The target is a cupin type-2 domain-containing protein.

Target sequence: MFVSNAREAEPFVAADLSEIRLLVDRATMGIASVSLAHATVAAGAETMWHRLDDTDEIYFVLSGRGLISVGDESRMVGRGDTVWIPAGTPQKIQNVGPGPLAFLCACGPAYVPECDQRVVP

Starting antibody Fv, numbered sequentially along each chain: VH: EVQLVQSGAEVKKPGASVKVSCKASGYNFTDHRIHWVRQAPGQGLEWIGGIYPFNGRTKYRQKFQGRVTMTADTSTSTVYMELSSLRSEDTAVYYCARIDYKIKPSYQYPGFLVWGQGTLVTVSS VL: DVQVTQSPSSLSASVGDRVTITCRSSQSLLWSYNVILLSWYLHKPGKAPQLLIYEASKLASGVPDRFSGSGSGTDFTLTISSLQPEDFATYYCMQRVSYPYTFGQGTKVEIK

The predicted pose of the binder on its target:
Amino acid sequence: MFVSNAREAEPFVAADLSEIRLLVDRATMGIASVSLAHATVAAGAETMWHRLDDTDEIYFVLSGRGLISVGDESRMVGRGDTVWIPAGTPQKIQNVGPGPLAFLCACGPAYVPECDQRVVP
Amino acid sequence: EVQLVQSGAEVKKPGASVKVSCKASGYNFTDHRIHWVRQAPGQGLEWIGGIYPFNGRTKYRQKFQGRVTMTADTSTSTVYMELSSLRSEDTAVYYCARIDYKIKPSYQYPGFLVWGQGTLVTVSS
Amino acid sequence: DVQVTQSPSSLSASVGDRVTITCRSSQSLLWSYNVILLSWYLHKPGKAPQLLIYEASKLASGVPDRFSGSGSGTDFTLTISSLQPEDFATYYCMQRVSYPYTFGQGTKVEIK
Repeated sequence: MFVSNAREAEPFVAADLSEIRLLVDRATMGIASVSLAHATVAAGAETMWHRLDDTDEIYFVLSGRGLISVGDESRMVGRGDTVWIPAGTPQKIQNVGPGPLAFLCACGPAYVPECDQRVVP
Repeated sequence: EVQLVQSGAEVKKPGASVKVSCKASGYNFTDHRIHWVRQAPGQGLEWIGGIYPFNGRTKYRQKFQGRVTMTADTSTSTVYMELSSLRSEDTAVYYCARIDYKIKPSYQYPGFLVWGQGTLVTVSS
Repeated sequence: DVQVTQSPSSLSASVGDRVTITCRSSQSLLWSYNVILLSWYLHKPGKAPQLLIYEASKLASGVPDRFSGSGSGTDFTLTISSLQPEDFATYYCMQRVSYPYTFGQGTKVEIK
């Protein structure tokens, strides 16, 4: 059995000033089938328009309000909303609330840097 | 030590196919994608595509779509690149390469650190 | 597609010279985790390409410190502070922010 805690995970900062905490990942647990991260997006910020090739992603919103875009569709999401982002589908989430937008990111198979492709015009 | 070892040189006629192998060792084969890059005489480096051995999924540069097939054999830790309907401009040295990355303490993404030795494919009439 | 273009196509220099090669991209090369996915490779005939610089400015393991990279946004530079005889080669920049991955056309460095 392996237990990790988000308060003990070392955060790092993405270009949009969001914080990322790896909770279950291949480097620590040797798991290839699934990964889990905790993300926060600061008020007024948004993620880059990107896709995860070969990897399905699920967001579970913990707090805040976001505008999620998946392919050609967009929707407001808040606490408790779950979003499936099919592998290879362009995605973006925008914090539209006054406070931090926090959510879990589950990936199957486990996230590796090579899957993460920026969507360019 | 991470190594990629490629099959030997090939001579082919136009219209034929070639299949080049790339045997990986020194790491968990399914952890990293394998990419193919070629250089024709007098030309620059050209990315052909890549394969993710974990699930066998591929991405190809559009100009090769329909002519290239990449496969992975996890039991032998070997990737294959097959290029069909060969033309004289397909004469090149073909390299396989592995992208490195580090997940902890934060993501690092150095790129193509490990390369195979190259395979010369000559297409002559 | 993201294009990268190198300048110059070739140059001649003497041992000890400072050499500068530029690479310009059609778009920002900033990746999701706040790194710039621009790398530089050295390529000699009969040998596999060798990674010199990654993430625009980081020196790859085992590469001499006379090599350095700089730049941000869309403009990048590879510098060789004091050219050595073994530095005769063709140099390529490469972007990896999105498929298809693309190389610059190459810069051939010739010793006078």

All structures and binding outcomes here are computed predictions, not measurements.

## Variant 1

VL L29 grazes target R118, and VL N34 rests against target A14 and A15. Should we expect VL L29R with VL N34V to change binding?

Prediction: Yes, much for the worse. No reliable pose emerges to show which replacement is responsible. The starting design stays.

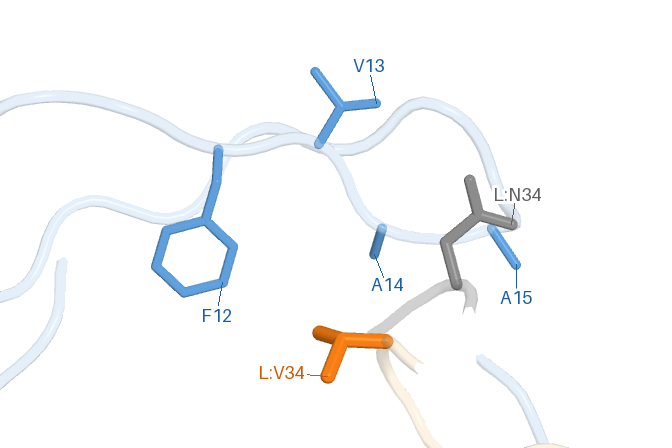
VL N34V, overlaid on the earlier pose near target A14 and A15, with the old side chain gray, the new orange and the target blue. Here and below, any dashes link polar atoms that lie close in one sampled model; the text goes by what most predictions agree on, which may be fewer bonds.

## Variant 2

VH I99 touches target E114, while VL Y33 lies against target F12, I20 and Y111. Does VH I99D with VL Y33K make a poorer binder?

Prediction: Yes, a far poorer one, with no dependable pose. The aspartate may repel target E114, but neither replacement is tested alone.

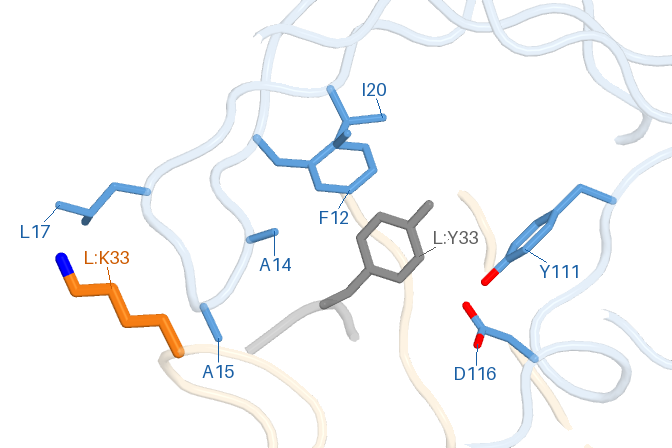
VL Y33K, overlaid on the earlier pose near target F12, I20 and Y111.

## Variant 3

VH K104 touches target L22, salt-bridges D25 and hydrogen-bonds T28. What is the effect of VH K104R with VL Y33K, which again removes the ring beside target F12, I20 and Y111?

Prediction: Favourable; binding improves, and both replacements carry forward. Arginine keeps the old contacts and adds target A27, while VL K33 only brushes target L17. Arginine's broader charged group may suit the surroundings of target D25.

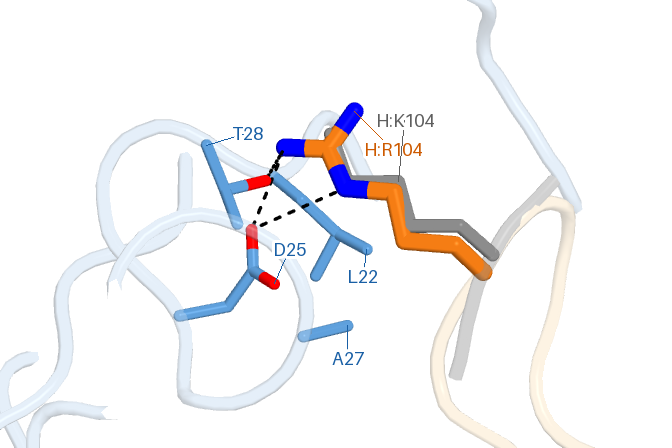
VH K104R beside target L22, D25, A27 and T28.

## Variant 4

VH H32 has no lasting target contact, whereas VH R104 meets target L22, D25, A27 and T28. Would VH H32Y with VH R104K disrupt binding?

Prediction: Yes, severely, leaving the pose uncertain. Tyrosine may disturb its loop. Alternatively, VL K33 may be tolerated only alongside VH R104, which would also fit variant 2.

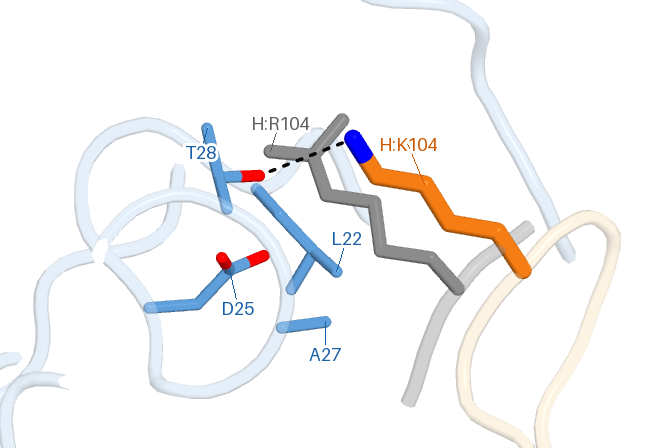
VH R104K beside target L22, D25, A27 and T28.

## Variant 5

VH Y107 nestles among target F12, A14, L22, Y111 and P113, and the VL S28 backbone hydrogen-bonds target R118. Does VH Y107T with VL S28F leave binding better or worse?

Prediction: Far worse, with no trustworthy pose. Threonine is probably too small for this largely nonpolar patch, though the new phenylalanine could also be at fault.

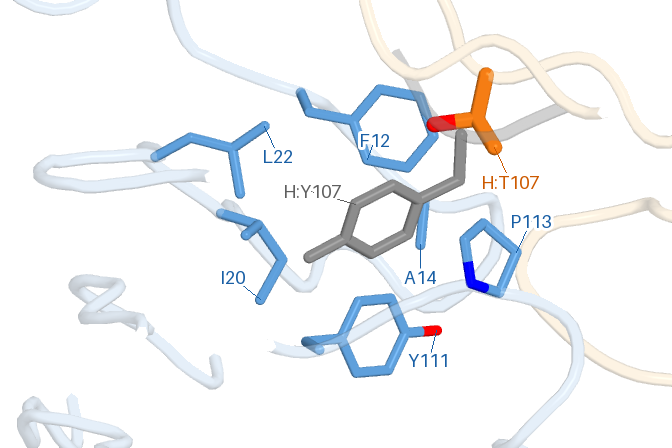
VH Y107T among target F12, L22, Y111 and P113.

## Variant 6

Neither VH N28 nor VH H32 steadily touches the target. Should we expect VH N28Y with VH H32I to leave binding intact?

Prediction: No, it changes greatly for the worse. The pose is unresolved, and contacts offer no explanation. Both variants replacing VH H32 fare badly, so it may support its loop.

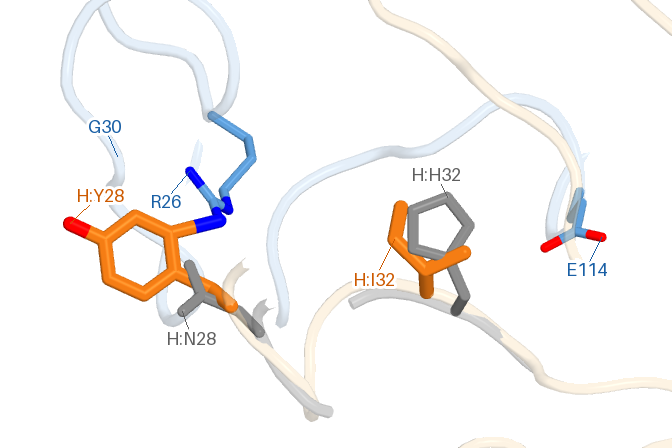
VH N28Y and VH H32I, with target R26, G30 and E114.

## Variant 7

VH N55 and VH R57 both lean on target D54. Is a variant with VH N55D and VH R57I a poorer binder than the best design so far?

Prediction: Yes, much poorer, and it cannot be placed reliably. Adding a negative charge and removing a positive one beside an aspartate is probably unfavourable.

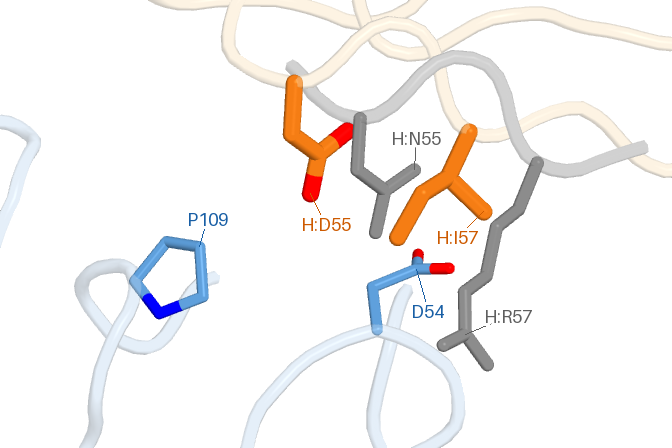
VH R57I and VH N55D near target D54 and P109.

## Variant 8

VH Y101 sits against target V112 and P113, and VL Q27 just reaches target R118. How does VH Y101W with VL Q27F affect binding?

Prediction: Favourably; binding improves, and both are kept. Tryptophan adds target R26 to the existing contacts, and phenylalanine covers target R118, V120 and P121. Either ring may help by burying more surface.

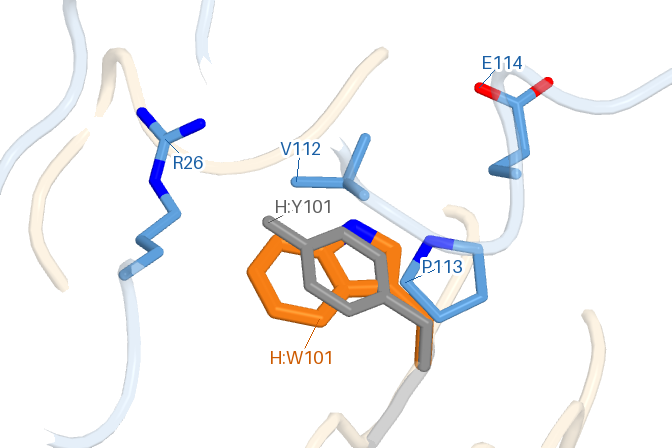
VH Y101W beside target R26, V112 and P113.

## Variant 9

VL Y99 touches target D53 and hydrogen-bonds E114 and Q117. Would VL Y99R disrupt binding?

Prediction: No, it enhances binding and joins the best design so far. Arginine salt-bridges target D53, D54 and E114, keeps Q117 and adds a backbone hydrogen bond to R51. Matching this acidic cluster with a positive charge likely explains the gain.

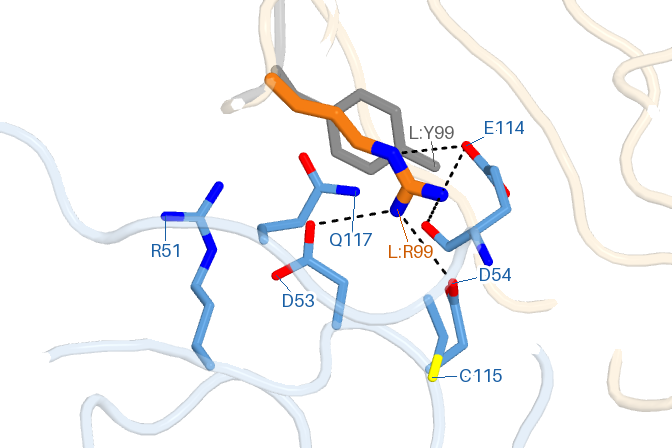
VL Y99R among target D53, D54, E114 and Q117.

## Variant 10

VH F54 rests on target A32 and P109, while VH L113 makes no persistent contact. Is binding better or worse with VH F54Y and VH L113A?

Prediction: Neither; it looks about equal, and the pair is not adopted. Tyrosine keeps both contacts, suggesting that either ring fits.

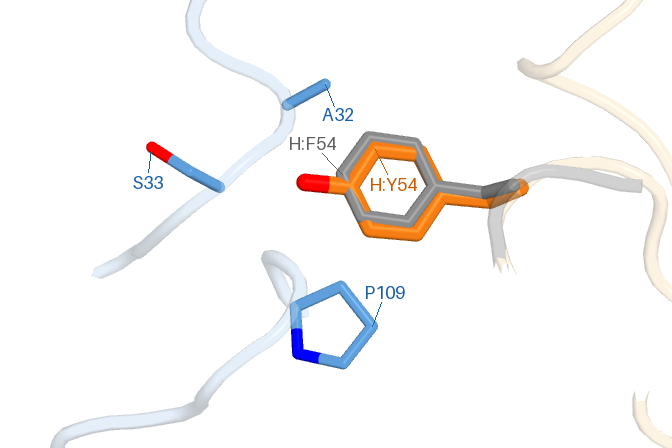
VH F54Y beside target A32, S33 and P109.

## Variant 11

VH I99 touches target E114, and VL W31 spans target A15, D116, Q117 and R118. Should we expect VH I99N with VL W31Y to change binding?

Prediction: Yes, for the worse. Asparagine gains a hydrogen bond to target E114, and tyrosine gains one to the D116 backbone but loses A15, Q117 and the bond to R118. The new bonds may not repay the lost packing.

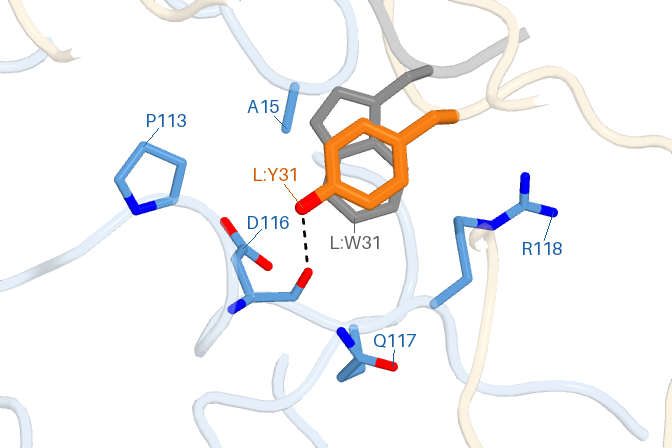
VL W31Y near target A15, D116, Q117 and R118.

## Variant 12

VH R104 engages target L22, D25, A27 and T28, while VL Y101 hydrogen-bonds target E114 and Q117. Does VH R104S with VL Y101H give a poorer binder?

Prediction: Yes, a poorer one. Serine only skims target A27, and histidine scarcely reaches E114 and Q117. Both seem too short to preserve the polar bonds.

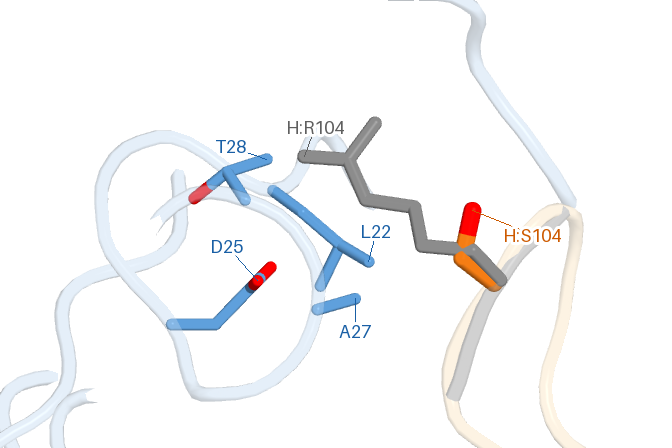
VH R104S near target L22, D25, A27 and T28.

## Variant 13

VL S98 hydrogen-bonds the backbone of target R118. What effect does VL S98T have?

Prediction: Unfavourable; binding suffers. Threonine keeps that bond and adds target V120, but VH R33 and VL Y101 lose their bonds to target E114. The extra methyl may shift the interface.

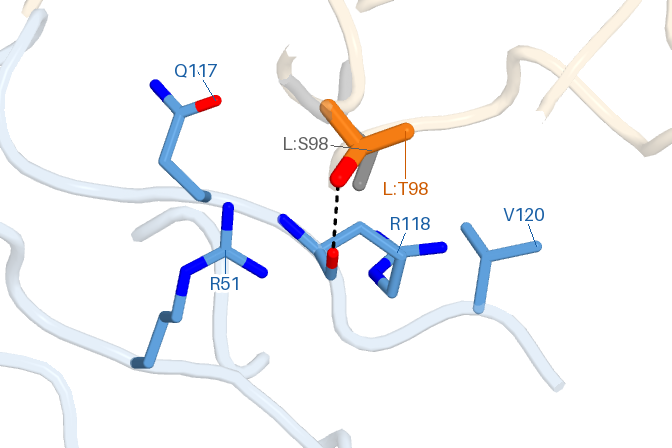
VL S98T beside target R118 and V120.

## Variant 14

VH R33 and VL R99 both salt-bridge target D54 and E114, and the latter also D53. Would VH R33Y with VL R99K disrupt binding?

Prediction: Yes, binding weakens. Tyrosine hydrogen-bonds target D53 and D54, but of the salt bridges only lysine's to D53 remains. The acidic cluster probably prefers arginines, which can each engage several partners.

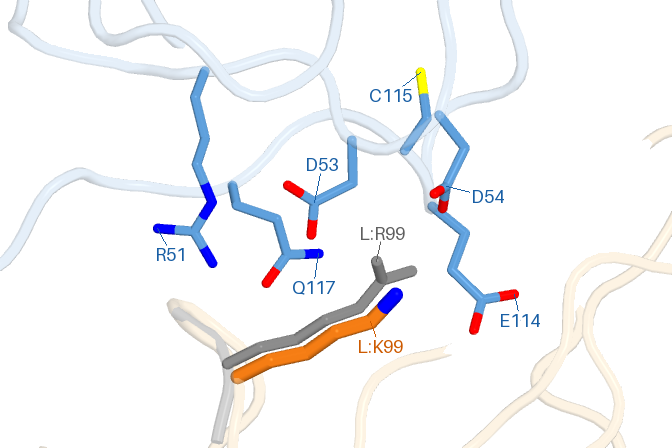
VL R99K among target D53, D54, E114 and Q117.

## What the predictions favour

The best design overall carries VH Y101W and K104R with VL Q27F, Y33K and Y99R. It has a confidently modelled interface and is predicted to bind far better than the start.

Final sequence: VH: EVQLVQSGAEVKKPGASVKVSCKASGYNFTDHRIHWVRQAPGQGLEWIGGIYPFNGRTKYRQKFQGRVTMTADTSTSTVYMELSSLRSEDTAVYYCARIDWKIRPSYQYPGFLVWGQGTLVTVSS VL: DVQVTQSPSSLSASVGDRVTITCRSSFSLLWSKNVILLSWYLHKPGKAPQLLIYEASKLASGVPDRFSGSGSGTDFTLTISSLQPEDFATYYCMQRVSRPYTFGQGTKVEIK

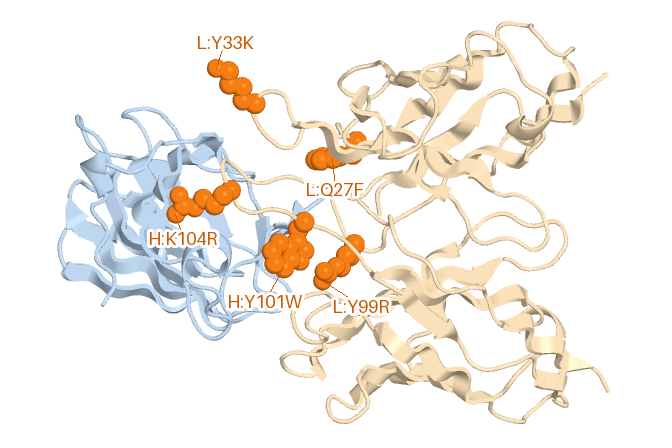
The final complex, with the target pale blue, the binder pale orange and changed side chains as orange spheres.

The predictions favour arginine facing the target's acids: VH 33 and VL 99 at the cluster of target D53, D54 and E114, and VH 104 at target D25. They favour large aromatic rings at VH 101, VH 107, VL 27 and VL 31, and accept phenylalanine or tyrosine at VH 54. Serine at VL 98 and tyrosine at VL 101 supply hydrogen bonds worth keeping. Only the preferences at VL 98 and VL 99 rest on single replacements.

They argue against adding negative charge near target D54 or E114, shortening side chains that reach several partners, and assuming that a residue without steady contacts, such as VH H32, is free to change.